User: The target is a lipocalin-like domain-containing protein from Pedobacter.

Target sequence: MTSCKKEPTQSDFEGLWTVTEVELYNPPSTTAYPSAEGEYGTLNISFQSDRQATLRLQMYDKSQRLRIDESYPATYTTDQDGDPVFKADDGTLIAAIFDLEIDFYGIRGARIAAKK

Starting minibinder: QFFVFEPLPDYVVEFRLEGDQVYLYLYRKNGELLLTFTFPYVRENLPRSVEAYARYLIRKFERSER

In silico complex, binder last:
């Protein structure tokens, strides 16, 4: 029986992440999520292959109505430092993972943070 | 020729294009060079790609200081 050291795999990141923070760029603001008013969001990562993923952002308002429901096809890869990233076909950075947190950049003008 | 972008009050991002690559330079507002980064670009989405990577590099830098 062969024992190998296991590298982090796509299964380590697949599934539902809970939004913890939304940072808007202009004008600058940062809001913790779930908000005091009950706003919340999720980011779901599903892999179709070793390199292909879909990131689905869902954001709910204080009345629990779904206000954002958008899916982002992306390629899973690493950056120049070996950190996991998700890129669109046009080269746009969709998301990046540091430790147990993900930063989502697919919405222009915002950084949306989530944790698993 | 460099392009200048100020995504957050404490930082300045400069970038230049060479071939199919974007070269990003992250500075503290006082002029201190903090990071350099290179990524390929598709010209139709350059402004969006630069914005996302600039924000990513700031977070990457801030995490490295912890």
């Amino acid at each position: 029986m062969t024992s190998c050291k296991k590298e982090p795999t796509q299964s380590d990141f697949e599934g539902l992440w809970t939004v913890t923070e939304v940072e808007l760029y202009n004008p600058p603001s940062t809001t913790a999520y779930p908000s005091a008013e009950g706003e919340y969001g999720t980011l779901n990562i599903s892999f179709q292959s070793d390199r292909q993923a879909t990131l689905r952002l869902q954001m709910y308002d204080k009345s629990q109505r779904l206000r954002i429901d958008e899916s982002y096809p992306a390629t899973y890869t690493t950056d120049q430092d070996g950190d996991p990233v998700f890129k669109a076909d046009d080269g746009t950075l969709i998301a990046a993972i540091f430790d147990l947190e993900i930063d989502f950049y697919g919405i222009r003008g915002a950084r949306i943070a989530a944790k698993k | 020729q460099f392009f200048v972008f100020e995504p957050l009050p404490d930082y300045v991002v400069e970038f230049r294009l060479e071939g199919d690559q974007v070269y990003l330079y992250l500075y503290r507002k006082n002029g201190e060079l903090l990071l350099t980064f290179t990524f390929p670009y598709v010209r139709e989405n350059l402004p969006r790609s630069v914005e996302a990577y600039a924000r990513y590099l700031i977070r990457k830098f801030e995490r490295s200081e912890r």

Model: All structures here, and all effects on binding, are computed rather than measured.

User: The binder's helix residue Tyr56 hydrogen-bonds to target Asp79 and lies against Val85, Leu93, Ala96, Phe98 and Tyr105. What would you anticipate from Tyr56→Ile?

Model: A predicted decline. Isoleucine still meets target Ala96, Phe98 and Tyr105, but loses Val85, Leu93 and the hydrogen bond. It probably cannot span this hydrophobic patch, and it has no hydroxyl for the aspartate. The starting sequence remains the parent.

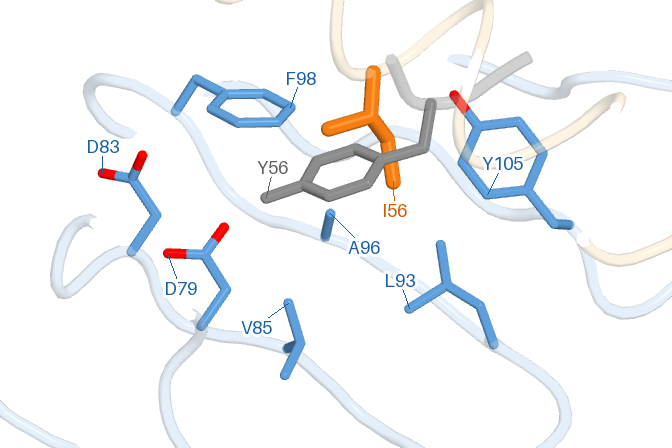
Binder Tyr56→Ile, with the old side chain gray, the new one orange, and target residues including Asp79, Ala96 and Phe98 blue. These views use one predicted model apiece and draw its polar contacts as dashes; the discussion ignores those that don't recur across predictions.

User: Binder Phe37, on the fourth strand, rests against target Asp79 and Gln80. Binder Lys60, on the helix, forms salt bridges with target Asp79, Asp81 and Asp83 and touches Phe98. Can I order Phe37→Trp with Lys60→Glu without losing binding?

Model: No, predicted binding drops sharply, and no reliable bound arrangement emerges. Glutamate facing a cluster of aspartates would plausibly be repelled, though the larger tryptophan may contribute.

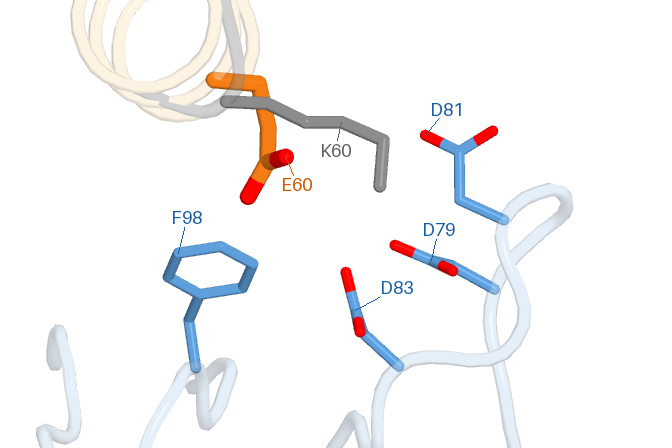
Binder Lys60→Glu beside target Asp79, Asp81, Asp83 and Phe98.

User: Ala52 in the binder's helix touches target Tyr105. How would Ala52→Leu alter engagement?

Model: It weakens the modelled engagement. Leucine still touches target Tyr105, but binder Tyr56 loses its own contact with that ring. The added nonpolar bulk may disturb its neighbour's packing while offering nothing in return.

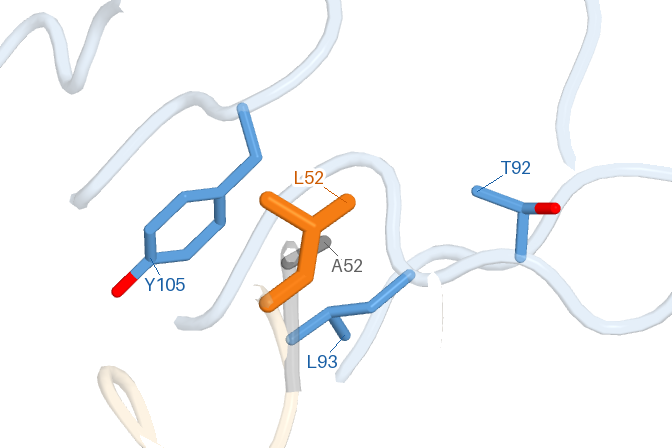
Binder Ala52→Leu with target Thr92, Leu93 and Tyr105.

User: Returning to binder Tyr56, which spans the target's hydrophobic patch and bonds to Asp79, is binding preserved, improved or reduced following Tyr56→Ser?

Model: Reduced, by prediction. Serine keeps only the contact with target Tyr105. It has a hydroxyl, but apparently lacks the reach to deliver it to Asp79 and the surface to cover the patch.

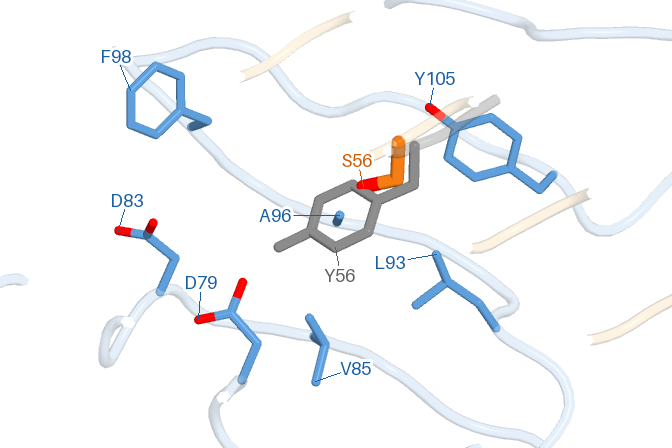
Binder Tyr56→Ser among target Asp79, Val85, Leu93, Phe98 and Tyr105.

User: The binder's helix residue Tyr53 hydrogen-bonds to target Lys87 and leans on Leu93, while binder Lys60 pairs with the target's aspartates. What would you expect from Tyr53→Phe plus Lys60→Ser?

Model: A large decline in predicted binding, with no dependable placement of the binder. Phenylalanine lacks the hydrogen-bonding hydroxyl and serine lacks the positive charge. Either loss could matter, and this design cannot separate them.

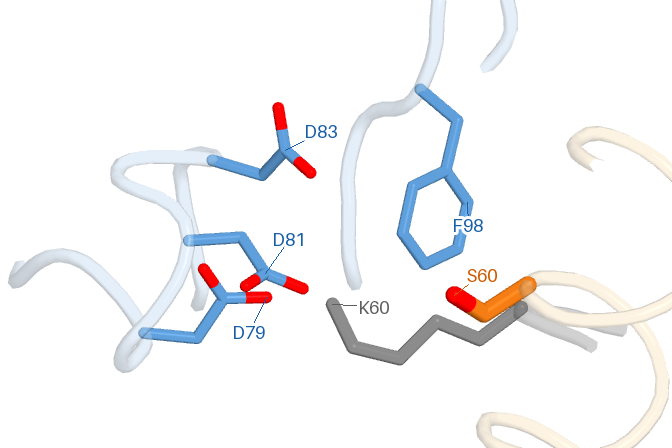
Binder Lys60→Ser facing target Asp79, Asp81 and Asp83.

User: On the binder's helix, Glu51 touches target Tyr25, and Arg59 forms a salt bridge with target Asp103 while lying against the like-charged Arg111. Is Glu51→Asp with Arg59→Phe safe to order?

Model: No, binding is expected to drop. Binder Asp51 only grazes target Tyr25, and binder Phe59 stays against target Arg111 without the salt bridge. Removing the repulsion between arginines seems not to repay what the two changes give up.

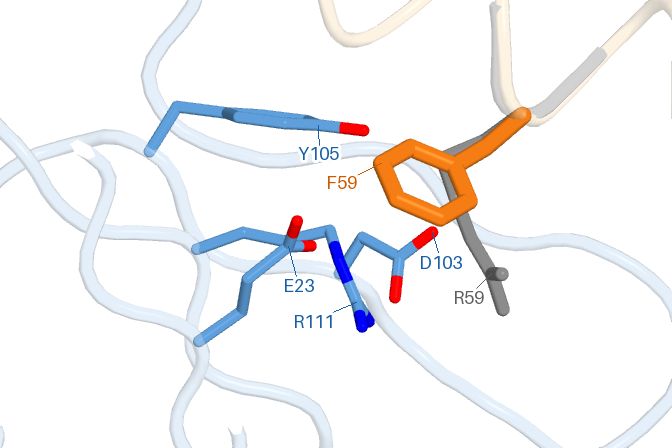
Binder Arg59→Phe near target Asp103, Tyr105 and Arg111.

User: With binder Tyr53 contacting target Lys87 and Leu93, and binder Lys60 at the aspartate cluster, how would Tyr53→Asp and Lys60→Glu affect engagement?

Model: They greatly weaken predicted engagement, leaving the complex too uncertain to read contacts from. A likely explanation is that together they remove an aromatic ring and bring negative charge to an already acidic surface.

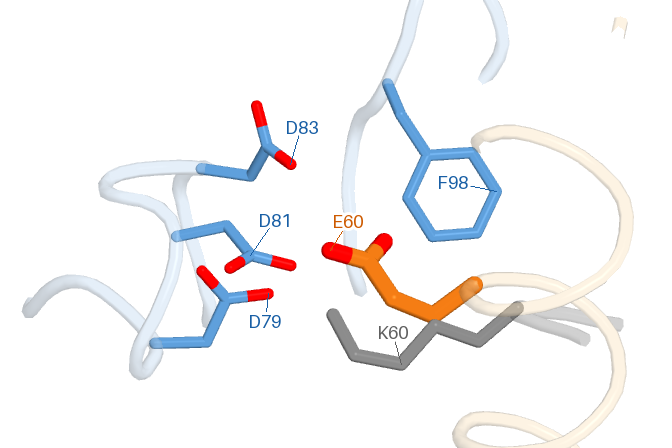
Binder Lys60→Glu with target Asp79, Asp81, Asp83 and Phe98.

User: Arg55 in the binder's helix lies against target Tyr25 and Tyr105. Does Arg55→Lys preserve, improve or reduce binding?

Model: It reduces computed binding. Yet lysine keeps both tyrosine contacts and adds a salt bridge to target Glu23, while binder Arg59 gains one to target Glu101. The contacts do not explain this result.

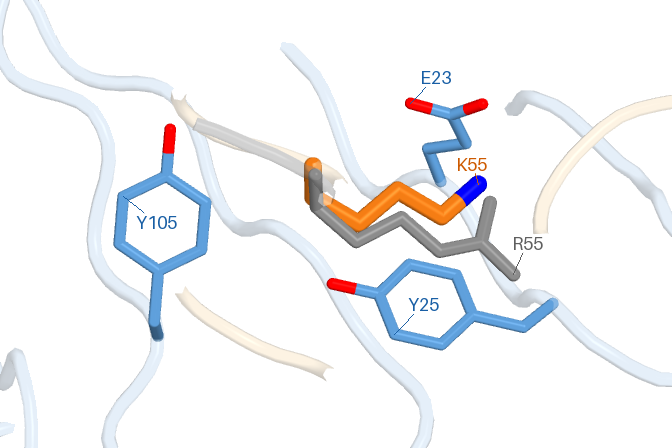
Binder Arg55→Lys beside target Glu23, Tyr25 and Tyr105.

User: Binder Ala52 and Arg55 both touch target Tyr105, and the arginine also meets target Tyr25. What do you anticipate from Ala52→Phe with Arg55→Tyr?

Model: A steep predicted decline, without a trustworthy bound structure. Two large rings about a helical turn apart may crowd the space around target Tyr105, though neither change can be blamed individually.

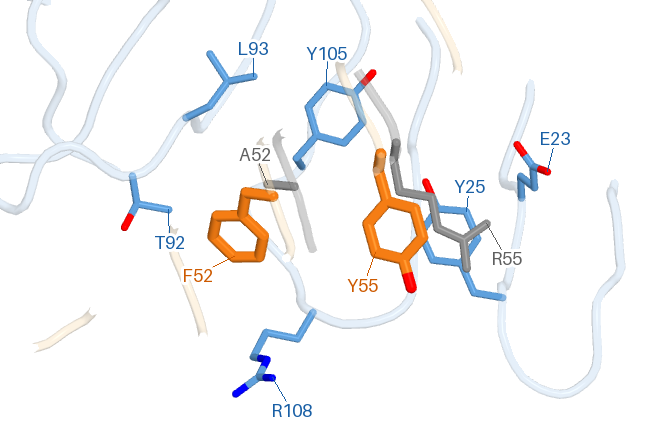
Binder Ala52→Phe and Arg55→Tyr near target Tyr25, Leu93 and Tyr105.

User: Binder Glu51 sits against target Tyr25, and binder Tyr56 covers the hydrophobic patch and bonds to target Asp79. Can I order Glu51→Lys with Tyr56→Leu without worry?

Model: No, binding is predicted to fall. Binder Lys51 finds no lasting partner, and Leu56 reaches only target Ala96. As with isoleucine, an aliphatic side chain seems a poor substitute for this tyrosine, although the charge reversal may also cost something.

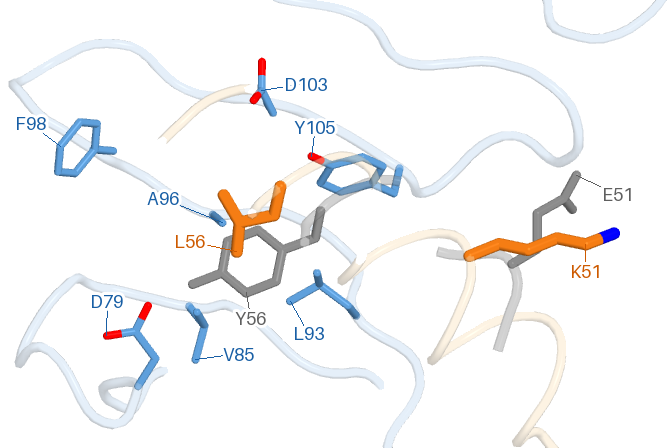
Binder Tyr56→Leu and Glu51→Lys with target Asp79, Ala96, Phe98 and Tyr105.

User: How would Arg55→His alter engagement, given that this binder arginine rests on target Tyr25 and Tyr105?

Model: It greatly strengthens predicted engagement, and this design becomes the parent. Histidine keeps target Tyr25 and gives up Tyr105. Elsewhere, binder Pro9 now meets target Pro28, and binder Arg48 settles against target Arg108. A compact, mostly neutral ring may let the binder seat better than a long, charged arginine or lysine does.

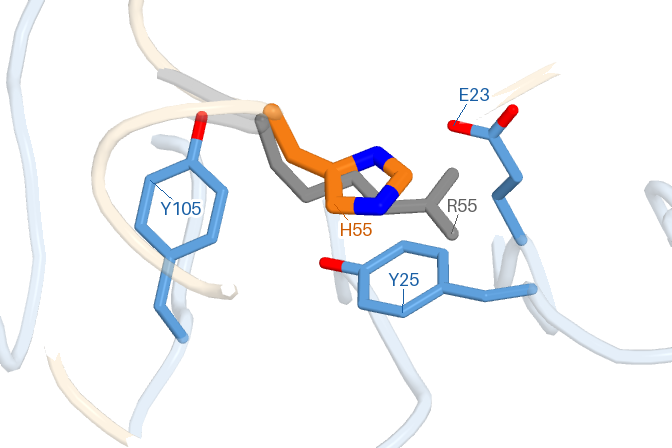
Binder Arg55→His beside target Glu23, Tyr25 and Tyr105.

User: In this parent's helix, Arg48 touches target Thr92 and Arg108 and hydrogen-bonds to the Gly106 backbone. Binder Tyr53 rests on target Leu93. Is binding preserved, improved or reduced following Arg48→Tyr and Tyr53→Val?

Model: Greatly reduced, in the prediction. Binder Tyr48 retains only target Arg108, and binder Val53 hardly reaches target Leu93. The binder's Phe37 and Thr38 also lose their contacts around target Asp79 and Gln80. Losing both the backbone bond and the ring's packing may loosen the wider interface.

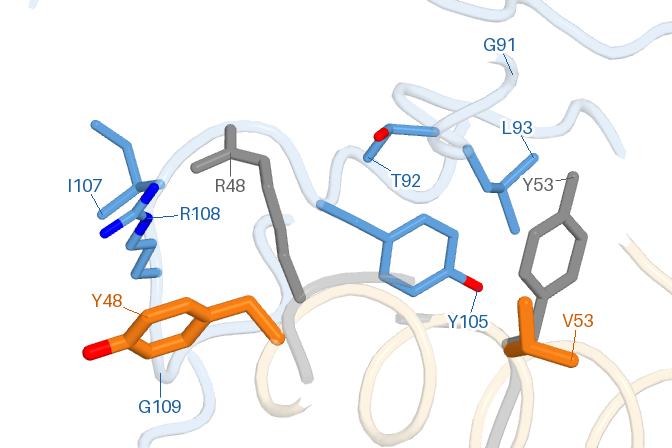
Binder Arg48→Tyr and Tyr53→Val near target Thr92, Leu93 and Arg108.

User: Binder Tyr53 and His55 lie against target Leu93 and Tyr25, respectively. What outcome would you expect from Tyr53→Met with His55→Lys?

Model: A large computed decline, and the binder's position becomes uncertain. Both rings give way to flexible chains, which may pack less firmly. Lysine at position 55 already fares worse than arginine or histidine, but methionine's share is unknown.

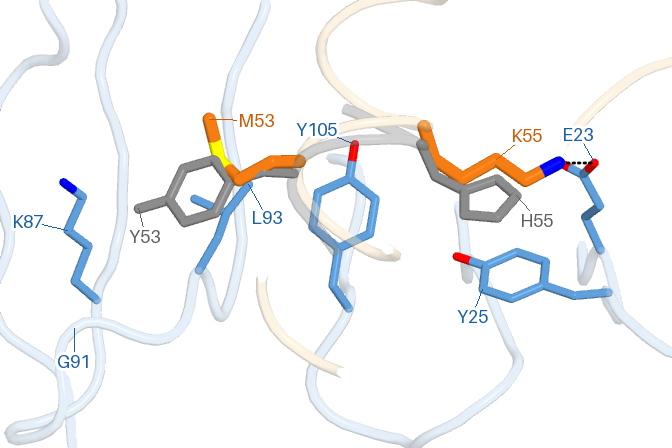
Binder His55→Lys and Tyr53→Met with target Tyr25, Lys87 and Leu93.

User: Binder Lys60 touches target Phe98 as well as pairing with Asp79, Asp81 and Asp83. Can I order Lys60→Ile alone and keep binding?

Model: No, expect binding to drop. Isoleucine keeps target Phe98 but forfeits the salt bridges, and binder Thr36 and Phe37 lose contacts around target Gln80. Since this change stands alone, it suggests that hydrophobic packing cannot replace lysine's charge here.

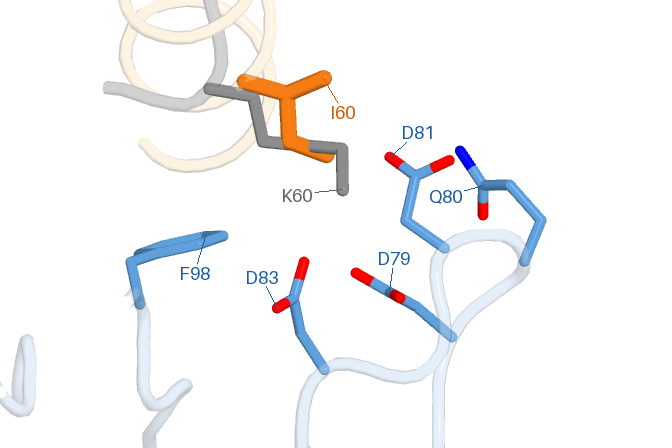
Binder Lys60→Ile among target Asp79, Gln80, Asp81, Asp83 and Phe98.

User: Pro40, on the binder's fourth strand, just brushes target Lys87. How would engagement respond to Pro40→Val together with Lys60→Leu, at the binder position facing the aspartates?

Model: It weakens in the model. Binder Val40 only skims target Gly91, and binder Leu60 touches target Phe98 with no salt bridges. Binder Thr38 loses its backbone bond to target Gln80, and binder Tyr56 loses target Val85. The missing charge is again the likely cause, though valine's effect is not isolated.

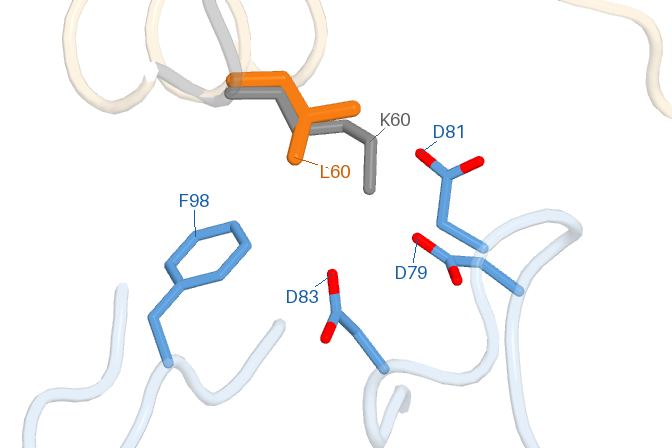
Binder Lys60→Leu facing target Asp79, Asp81, Asp83 and Phe98.

User: The binder's loop residue Pro7 grazes target Tyr25, and its Phe37 lies on target Asp79 and Gln80. Do Pro7→Ile and Phe37→Thr preserve, improve or reduce binding?

Model: Predicted binding is roughly preserved, and the parent stays as it is. Neither new residue holds a steady contact. Binder Pro9, Thr38 and Asn45 also shed contacts, while binder Lys60 adds packing against target Asp81. This suggests that the loop and strand contacts contribute less than the helix's central ones.

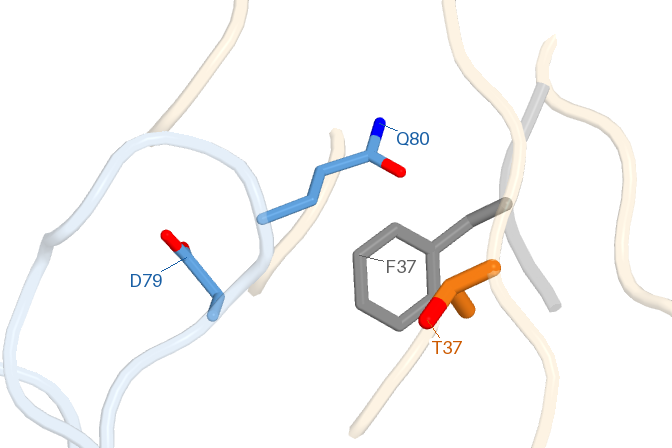
Binder Phe37→Thr beside target Asp79 and Gln80.

User: Binder Tyr56 covers the hydrophobic patch and Lys60 engages the aspartate cluster, both reaching target Asp79. What would you anticipate from Tyr56→Gln plus Lys60→Ile?

Model: A large predicted decline, with no credible bound arrangement. This is a bigger setback than Lys60→Ile alone, plausibly because aromatic packing and charge pairing disappear together.

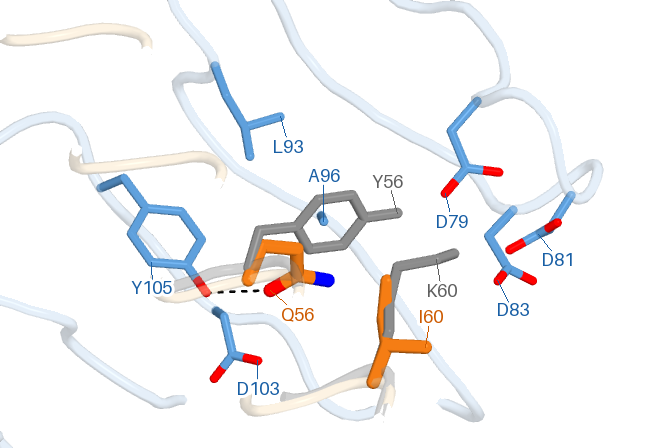
Binder Tyr56→Gln and Lys60→Ile with target Asp79, Asp81, Asp83, Leu93 and Tyr105.

User: Binder Arg48 contacts target Thr92, Arg108 and the Gly106 backbone, and binder Ala52 touches target Tyr105. Can I order Arg48→Gln with Ala52→Asn without losing binding?

Model: Yes, binding is predicted to improve, and both changes are kept. Binder Gln48 preserves the arginine's contacts without placing a positive charge beside target Arg108. Binder Asn52 still touches target Tyr105 and adds hydrogen bonds to the backbones of Leu93 and Tyr105, which leucine's side chain cannot make. Either change could account for the gain, which comes despite binder Thr36 and Asn45 giving up hydrogen bonds to target Gln80 and the Asp90 side chain.

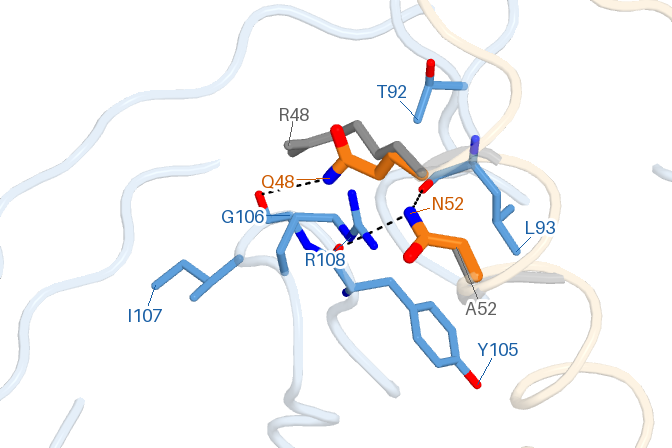
Binder Arg48→Gln and Ala52→Asn among target Thr92, Leu93, Tyr105, Gly106 and Arg108.

User: Which design is best overall?

Model: The one carrying Arg48→Gln, Ala52→Asn and Arg55→His. Its predicted binding is far better than the starting design's, and its interface is modelled with confidence.

Final sequence: QFFVFEPLPDYVVEFRLEGDQVYLYLYRKNGELLLTFTFPYVRENLPQSVENYAHYLIRKFERSER

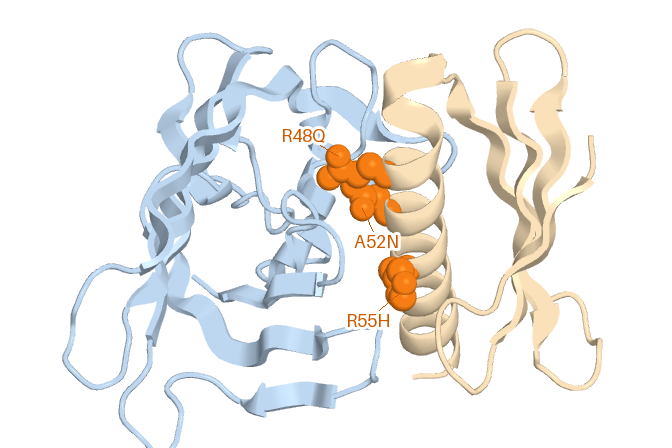
The whole final complex, with the target pale blue, the binder pale orange, and side chains that differ from the start as orange spheres.

User: What does this target want from a binder?

Model: The predictions favor an interface carried by the binder's helix. Position 56 suits tyrosine, whose ring covers the target's hydrophobic patch while its hydroxyl reaches Asp79. Position 60 suits a positive lysine facing target Asp79, Asp81 and Asp83. At position 55, histidine against target Tyr25 gives the clearest individual gain. Neutral amides at 48 and 52, bonding to the target's backbone, are favored as a pair.

Binder Glu51, Tyr53 and Arg59 look worth keeping for their respective contacts with target Tyr25, Leu93 and Asp103, though that evidence comes only from combined changes. Binder positions 7 and 37 appear more tolerant.

The predictions argue against smaller, nonaromatic residues at 56, uncharged or acidic ones at 60, bulky hydrophobic ones at 52, and lysine at 55, even though it adds a salt bridge.